Target, a DUF6445 family protein from Sphingomonas: MRHRRAMTPAVIVIDDFLADPHAFRAMALGLNYNIEGPYPGRNSAEHVRLDGLERLAGSFVHQPLKAPWPPESHGRFRLALASDDEPGRIHIDPNDWSGILYLSLPEHCRGGTEFYRHRPSGTDRVPRSVEELQAAGYDSYDALKQQVMERDTLDRAQWELTTTVPMRFNRLVLIQPHYWHTSGSGFGSDVHDGRLVYLMFFWRAAR

Starting binder, a nanobody (VHH) of 112 residues: EVQLVESGGGLVQAGGSLRLSCVASGITIEDNVMAWYRQPPGNERDWVATIAGDLTFYADSVKGRFTVSRDNAKNTLYLQMNSLEPEDTATYYCWDQDNKIWGQGTLVTVSS

Computed backbone of the complex, before any changes:
């Protein structure tokens, strides 16, 4: 077999990420989950910043990272319940790295972060050059957007599950969000037993 | 009777400092998740800071200027507010998350 690629991994998993995850979770249980968006569940109204997070995440991915301003969803928590049971959209995001810190207790954890292959195009990630776009069978990014992102993301028959990173209490999952992915379904009845996560979004920073 | 009583609010010029206190009675706050919230005039109540165990968490708007702490011997939660700005003008509330109890609030007014 020819060793053609040294690939940056699509996902990096760090278990036991926080020294005191129960204190962080305890704080999260009291936040106001009232922000709706194009995702199952609700984000916290509050942003919580962890000191040194950009530098630490940068060390895991071996590149300098910066958080966005305005932060948007960066530093918010998300709660998704069984009542938020619509299937998560298979999608991509424009940032360079996303982080998901799982805060559901071990006895409630289920599902995880799912990665997919798009069956019609055979891609594991969105084409990011004209060459890749043409090889995937699209004449333009507008065609890709219309046919894949707007149409096929709602039809699970168009997608093949390739990898699931299981949910685990105090697990940080860092992903390259240009790979086709989704968060999985909500569960539980309230903040104590539901799907509870802390969200991070990073861009590459100048050295 | 269980109650949280805030004090230390008042009028201060921009750039000034205040320390708010929240004295708890009828409960012990040592092991509880305790927080400060504030309500600017005509606005909703916003999260300011939380203390849980030995860890503290802050809203972006106050990080580096405000410090939450507690004195377990006095059963008291504190908010040290430095470098105050007119946008910090609000009624400040102490909250015991575990018992779901609010204090009555103390008004802070920051003049330009």
């Amino acid at each position: 077999m020819r060793h053609r690629r040294a690939m940056t991994p699509a996902v990096i998993v760090i278990d036991d990420f926080l020294a005191d995850p129960h204190a962080f979770r305890a704080m999260a249980l009291g936040l106001n989950y009232n922000i709706e968006g194009p995702y199952p569940g609700r984000n916290s109204a509050e942003h919580v910043r962890l000191d040194g997070l950009e530098r630490l995440a940068g060390s895991f991915v071996h590149q300098p990272l910066k958080a966005p301003w305005p932060p948007e969803s960066h530093g918010r928590f998300r709660l998704a319940l069984a009542s938020d049971d619509e299937p998560g959209r298979i999608h991509i995001d424009p940032n360079d790295w996303s982080g998901i810190l799982y805060l559901s207790l071990p006895e409630h954890c289920r599902g995880g972060t799912e990665f997919y292959r798009h069956r019609p195009s055979g891609t594991d990630r969105v084409p990011r050059s004209v060459e890749e776009l043409q090889a995937a069978g699209y004449d333009s990014y507008d065609a890709l957007k219309q046919q894949v992102m707007e149409r096929d993301t709602l039809d699970r028959a168009q997608w093949e599950l390739t990898t699931t990173v299981p949910m685990r209490f105090n697990r940080l999952v860092l992903i390259q969000p240009h790979y086709w992915h989704t968060s999985g379904s909500g569960f539980g009845s309230d903040v104590h037993d539901g799907r509870l996560v802390y969200l991070m979004f990073f861009w590459r920073a100048a050295r | 009777e269980v109650q949280l009583v805030e004090s230390g609010g008042g009028l201060v010029q921009a750039g000034g400092s205040l320390r708010l206190s929240c004295v708890a009675s009828g409960i012990t706050i040592e092991d509880n998740v305790m927080a400060w919230y504030r309500q600017p005039p005509g606005n909703e109540r916003d999260w300011v800071a939380t203390i849980a165990g030995d860890l503290t968490f802050y809203a972006d708007s106050v990080k580096g200027r405000f410090t939450v702490s507690r004195d377990n011997a006095k059963n008291t939660l504190y908010l040290q507010m430095n470098s105050l700005e007119p946008e910090d003008t609000a009624t400040y509330y102490c909250w015991d998350q575990d018992n779901k109890i609010w204090g009555q609030g103390t008004l802070v007014t920051v003049s330009s």

The site on the target combines helical residues (Ala23, Phe24, Ala26, Met27, Leu29, Gly30) with loop residues (Asp20, Leu31, Glu46 to Arg49, Asp51). The nanobody meets the helical part mainly with its CDRs and the Glu46 to Asp51 stretch mainly with its framework. Numbering runs sequentially along each chain and follows no antibody scheme.

Every structure and outcome here is computed, and none comes from an assay. Each step makes one swap in the binder and compares it with the baseline, the best design so far.

Under Gln97Thr, the predicted interface becomes much weaker. Gln97, in CDR3, hydrogen bonds to the backbone of target Ala26 and packs against Gly30. With threonine, the binder has no reliable placement. Threonine is still polar, but probably too short to reach that backbone.

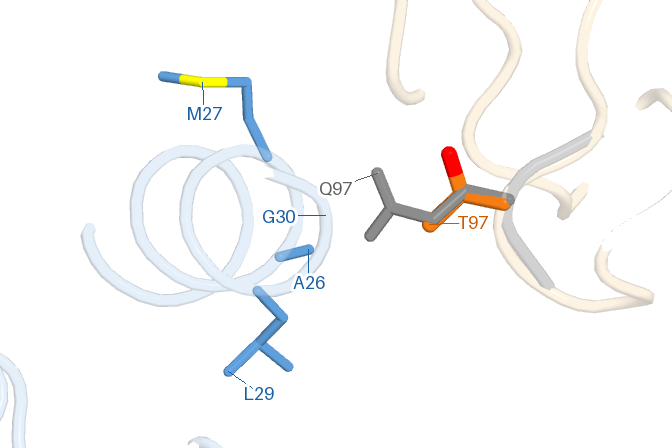
Gln97Thr overlaid on the baseline pose near target Ala26 and Gly30, with the old side chain gray, the new one orange and target residues blue. Only one of the repeated predictions is pictured each time, with dashes for its possible hydrogen bonds; a bond that most other predictions lack is treated as absent in the text.

The sequence containing Gln97Ile is predicted to bind far more loosely. Isoleucine offers nonpolar surface for target Gly30 but has no group to replace the hydrogen bond to Ala26. That loss may be why no dependable complex emerges.

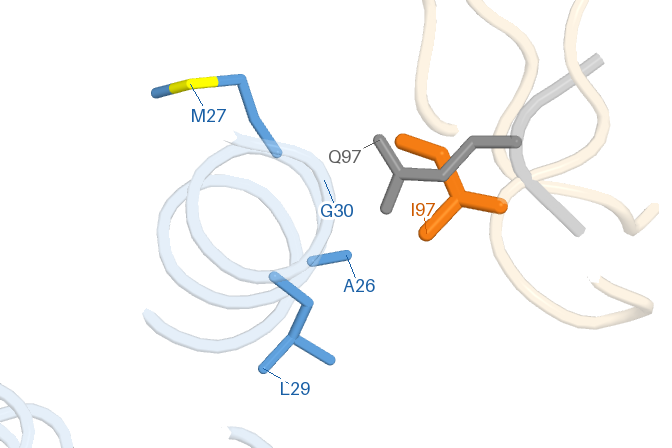
Gln97Ile beside target Ala26, Met27, Leu29 and Gly30.

Computed affinity following Val33Glu falls sharply. Val33, in CDR1, rests on the methyl group of target Ala26, and the variant's position on the target is uncertain. A carboxylate here would likely shed water without finding a charged partner.

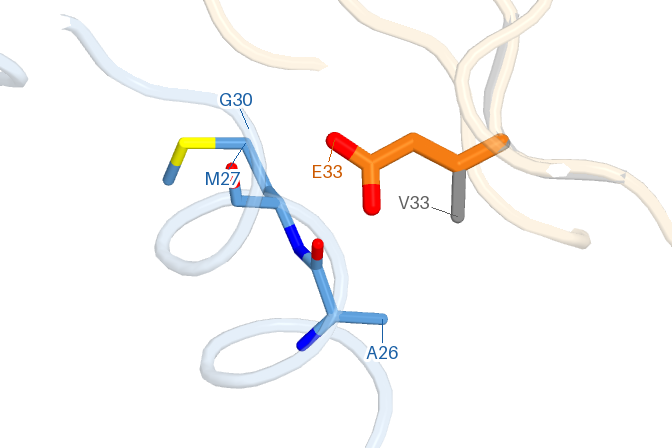
Val33Glu overlaid on the baseline pose near target Ala26, Met27 and Gly30.

With Gln97Tyr, the modelled interface weakens greatly, and no trustworthy pose remains. Tyrosine can donate a hydrogen bond, but its hydroxyl sits at the end of a rigid ring. It probably cannot meet the target's Ala26 backbone where the glutamine amide does.

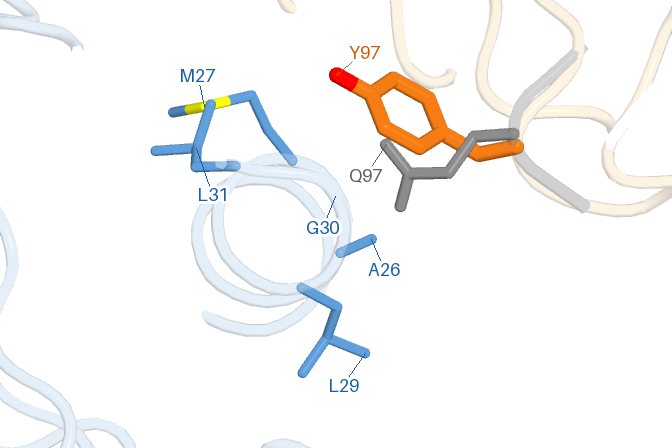
Gln97Tyr overlaid on the baseline pose near target Ala26, Gly30 and Leu31.

The Phe57Val variant is expected to bind much less tightly. Phe57, in CDR2, lies against target Phe24, Met27 and Val48, bridging helix and loop. Valine keeps the hydrophobic character but seems too small to span this patch, and the binder fails to settle.

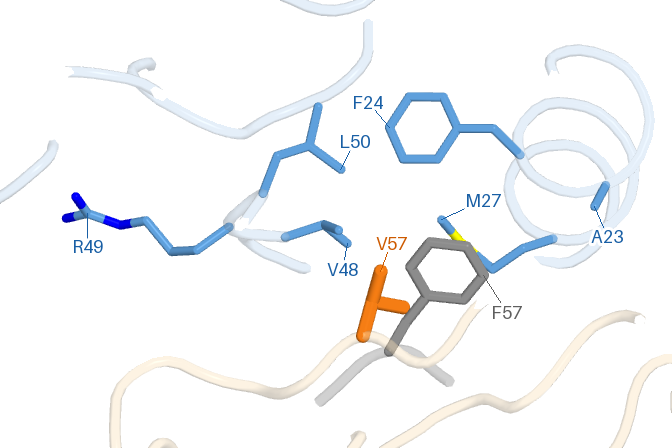
Phe57Val with target Phe24, Met27 and Val48.

Following Val33Trp, predicted affinity drops steeply. The contact with target Ala26 disappears and the binder takes a different pose, in which Trp33 packs on target Val126, Arg128 and Tyr141 and hydrogen bonds to Tyr141. The indole is probably too large for the original spot, and its new contacts elsewhere do not compensate.

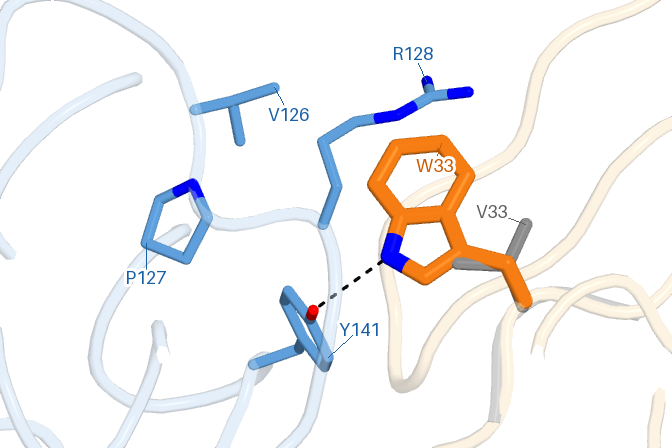
Val33Trp near target Val126, Arg128 and Tyr141, with the earlier binder overlaid on the new pose.

Ala52Met makes the computed interface far weaker. Ala52, in CDR2, touches target Ala23, a pairing of small side chains that suggests little clearance. Methionine suits a nonpolar surface, but its length may crowd the helix, and no convincing arrangement is found.

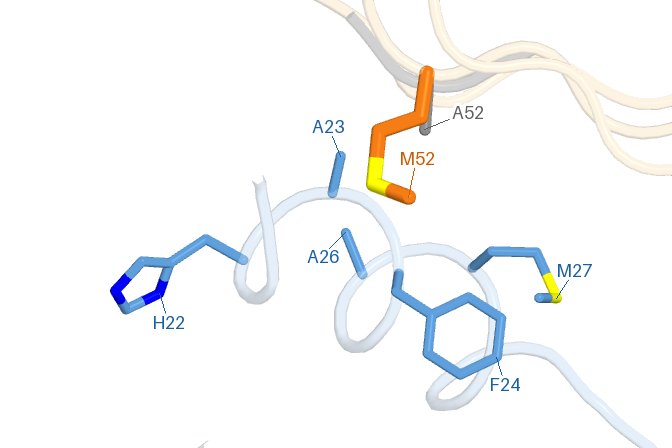
Ala52Met overlaid on the baseline pose near target Ala23, Ala26 and Met27.

The binder carrying Ala52Gln is predicted to hold the target much more loosely. The packing on target Ala23 gives way to an unresolved pose. Glutamine is about as long as methionine and adds a polar tip, so crowding and a poorly satisfied amide are both plausible causes.

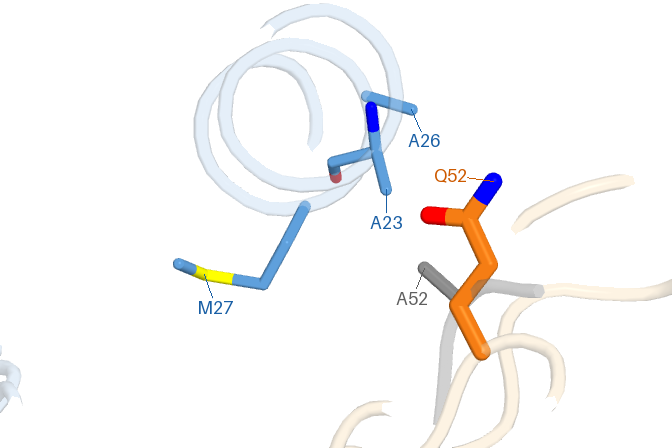
Ala52Gln beside target Ala23, Ala26 and Met27.

Expected affinity after Thr50Asp decreases by a wide margin. Thr50, in CDR2, packs against target Met27, while the aspartate variant cannot be placed with confidence. The swap removes a methyl group and brings a charge to a greasy side chain, which is likely costly.

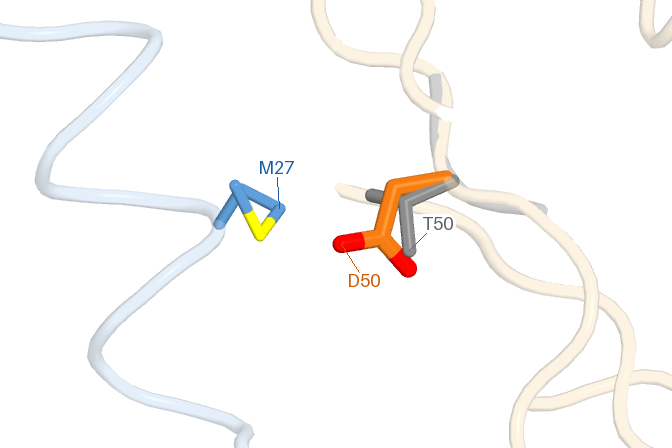
Thr50Asp overlaid on the baseline pose next to target Met27.

Under Gln97Phe, the predicted interface is much weaker. The ring cannot donate a hydrogen bond to target Ala26, and the complex is again poorly defined. Together with threonine, isoleucine and tyrosine, this suggests that the position needs both the reach and the amide of glutamine.

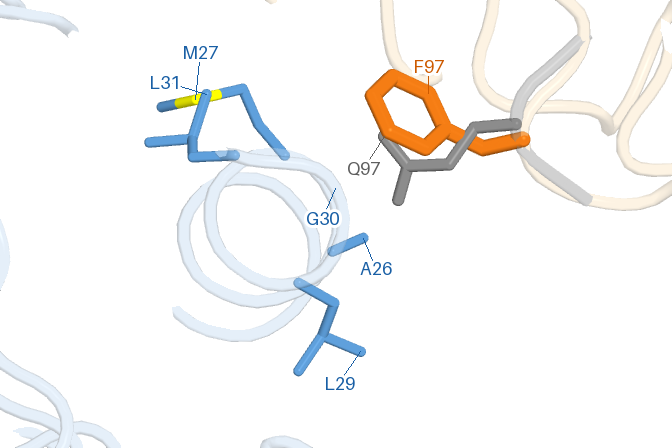
Gln97Phe overlaid on the baseline pose near target Ala26, Gly30 and Leu31.

The sequence containing Phe57Ser binds far more loosely in the prediction. Serine is small and polar, so it would leave target Phe24, Met27 and Val48 largely uncovered. As with valine, no firm pose is obtained.

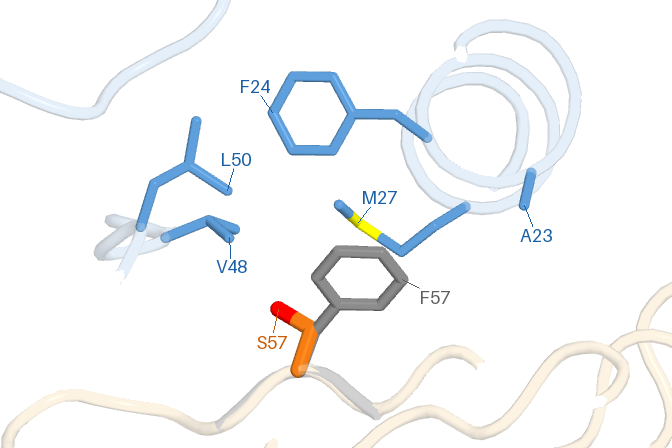
Phe57Ser overlaid on the baseline pose near target Phe24, Met27 and Val48.

Computed affinity following Lys100Asp increases. Neither lysine nor aspartate at this CDR3 position keeps a steady contact with the target, so the contacts do not explain the gain. An indirect effect on loop shape or overall charge is possible. Asp100 joins the baseline.

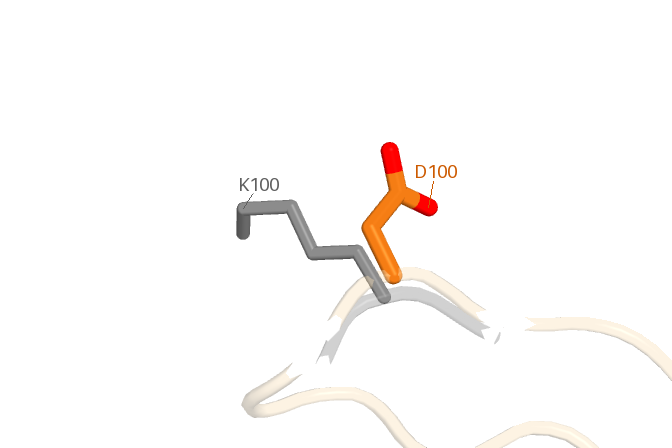
Lys100Asp, with no target residue close enough to be drawn.

With Val33Leu, the modelled interface becomes far weaker than the new baseline's. Leucine is only one carbon larger than valine, yet the packing on target Ala26 is replaced by an uncertain pose. Since glutamate and tryptophan also reach farther than valine, limited room could account for all three results.

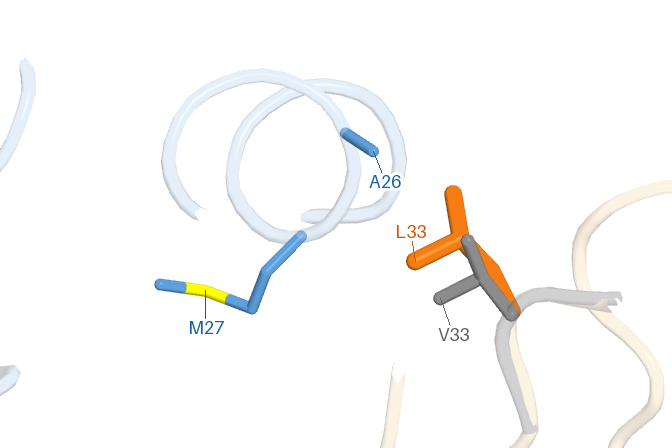
Val33Leu overlaid on the baseline pose near target Ala26 and Met27.

The Ala52Val variant is predicted to bind more tightly. Valine keeps the contact with target Ala23 and extends to Ala26. Elsewhere, binder Trp47 gains packing on target Met27 and Leu31, and binder Phe57 picks up Ala23 as Leu55 loses it. A short, branched side chain appears to fill space that methionine and glutamine overshoot. Val52 is carried forward alongside Asp100.

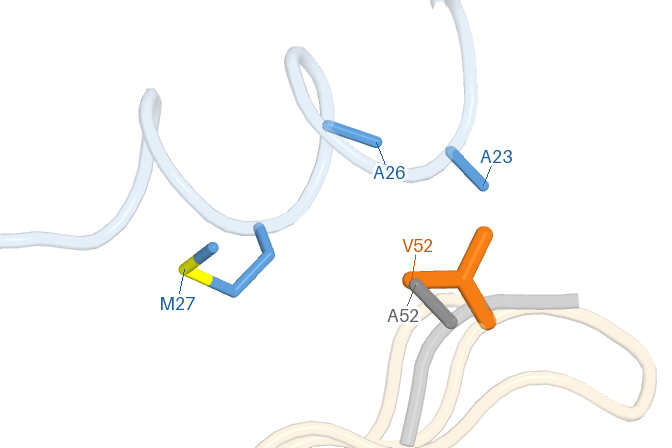
Ala52Val with target Ala23, Ala26 and Met27.

After Phe57Leu, expected affinity declines sharply. In the current baseline, Phe57 covers target Ala23, Phe24 and Met27. Leucine comes closer to its size than valine or serine does, but still gives no reliable complex. The broad, flat ring seems to matter beyond hydrophobicity alone.

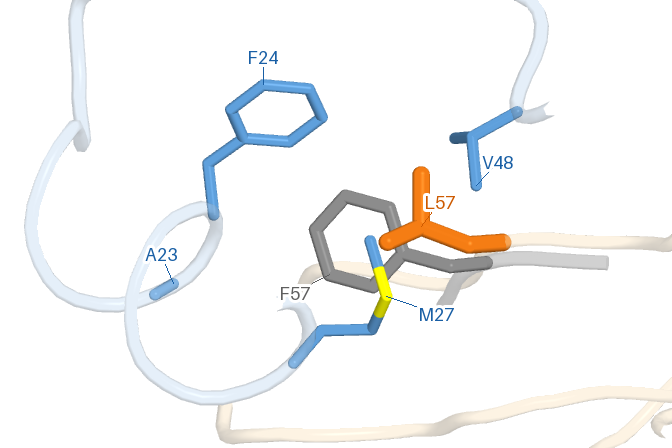
Phe57Leu beside target Ala23, Phe24, Met27 and Val48.

Under Val52Phe, the computed interface weakens greatly. Valine fits against target Ala23 and Ala26, whereas phenylalanine leaves the binder without a clear placement. The ring probably exceeds the space available, in line with the methionine and glutamine results.

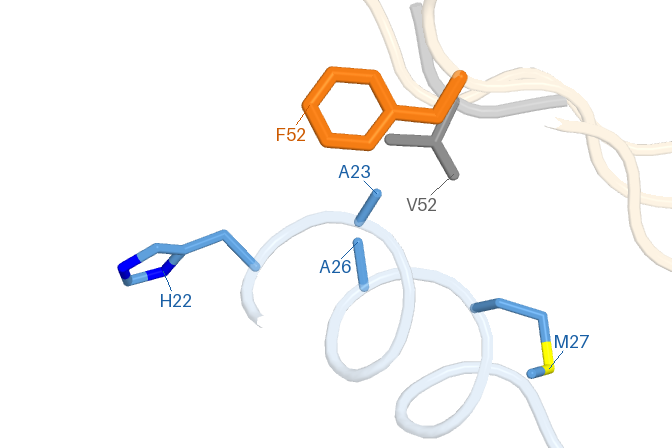
Val52Phe near target His22, Ala23, Ala26 and Met27.

The sequence containing Trp95Phe is predicted to bind much more loosely. In the baseline, Trp95 of CDR3 packs on target Gly30, but phenylalanine makes no lasting contact with the target. Glycine has no side chain to extend toward the binder, so the larger indole may be needed to close the gap.

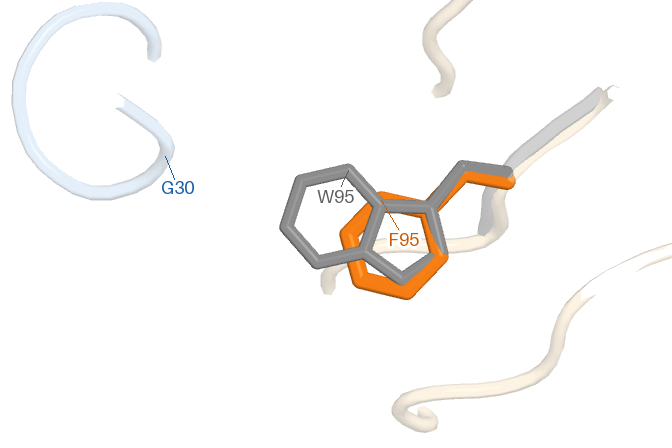
Trp95Phe next to target Gly30.

Modelled affinity following Leu55Asp rises. Leu55, in CDR2, packs against target Asp20. The aspartate packs on Ala23 and sits close to Asp20, where like charges should repel, so the contacts explain the result poorly. The Ala23 contact may help, or this position may be exposed enough for water to screen the charges. Asp55 enters the baseline.

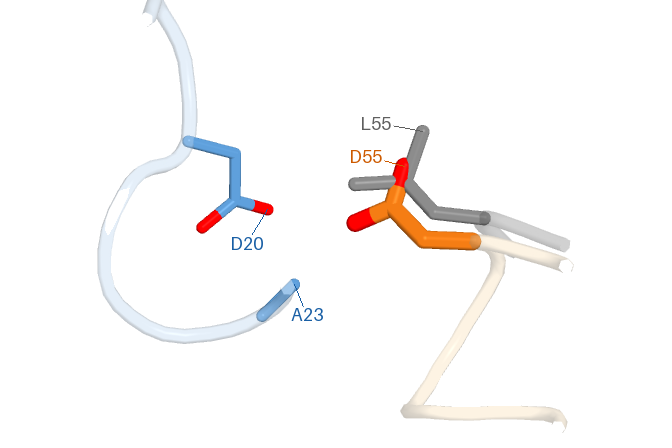
Leu55Asp with target Asp20 and Ala23.

The best design overall is Ala52Val + Leu55Asp + Lys100Asp. Its predicted interface is confident and much stronger than that of the starting binder.

Final sequence: EVQLVESGGGLVQAGGSLRLSCVASGITIEDNVMAWYRQPPGNERDWVATIVGDDTFYADSVKGRFTVSRDNAKNTLYLQMNSLEPEDTATYYCWDQDNDIWGQGTLVTVSS

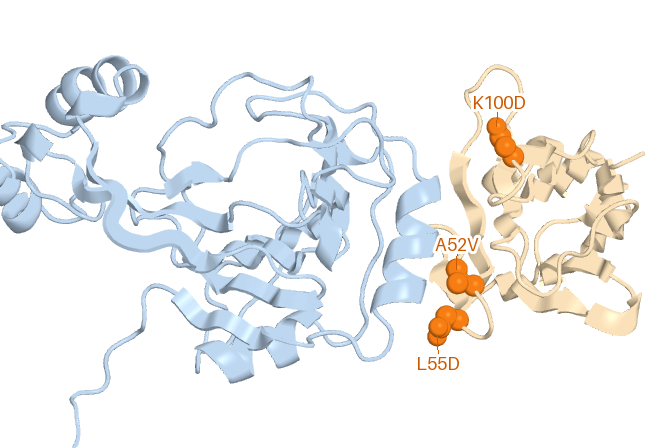
The whole final complex, with the target pale blue, the binder pale orange and the side chains that differ from the start as orange spheres.

For this target, the predictions favor closely fitted cover of the helical face from Ala23 to Gly30. Binder position 57 wants an aromatic ring across target Ala23, Phe24 and Met27. Positions 33 and 52 want compact nonpolar side chains facing the target's alanines, with valine the best of those tried at each, and position 50 favors threonine over aspartate against Met27. Around target Gly30, the preferred residues are tryptophan at 95 for packing and glutamine at 97 for its hydrogen bond to the Ala26 backbone.

The framework completes the modelled interface, although no step tests these positions. Binder Trp47 packs on target Met27, Leu31, Glu46 and Val48, and binder Tyr37 hydrogen bonds to the Gly30 backbone. Binder Asp60 forms a salt bridge with target Arg49. Binder Lys63 forms one with Asp51 and hydrogen bonds to the Arg49 backbone, despite the like charge of that side chain.

The predictions argue against long or bulky side chains at 33 and 52, smaller ones at 57 and 95, and giving up the amide at 97. They disfavor negative charge at 33 and 50, against the target's nonpolar face, yet favor aspartate at 55 and 100 for reasons the contacts leave open.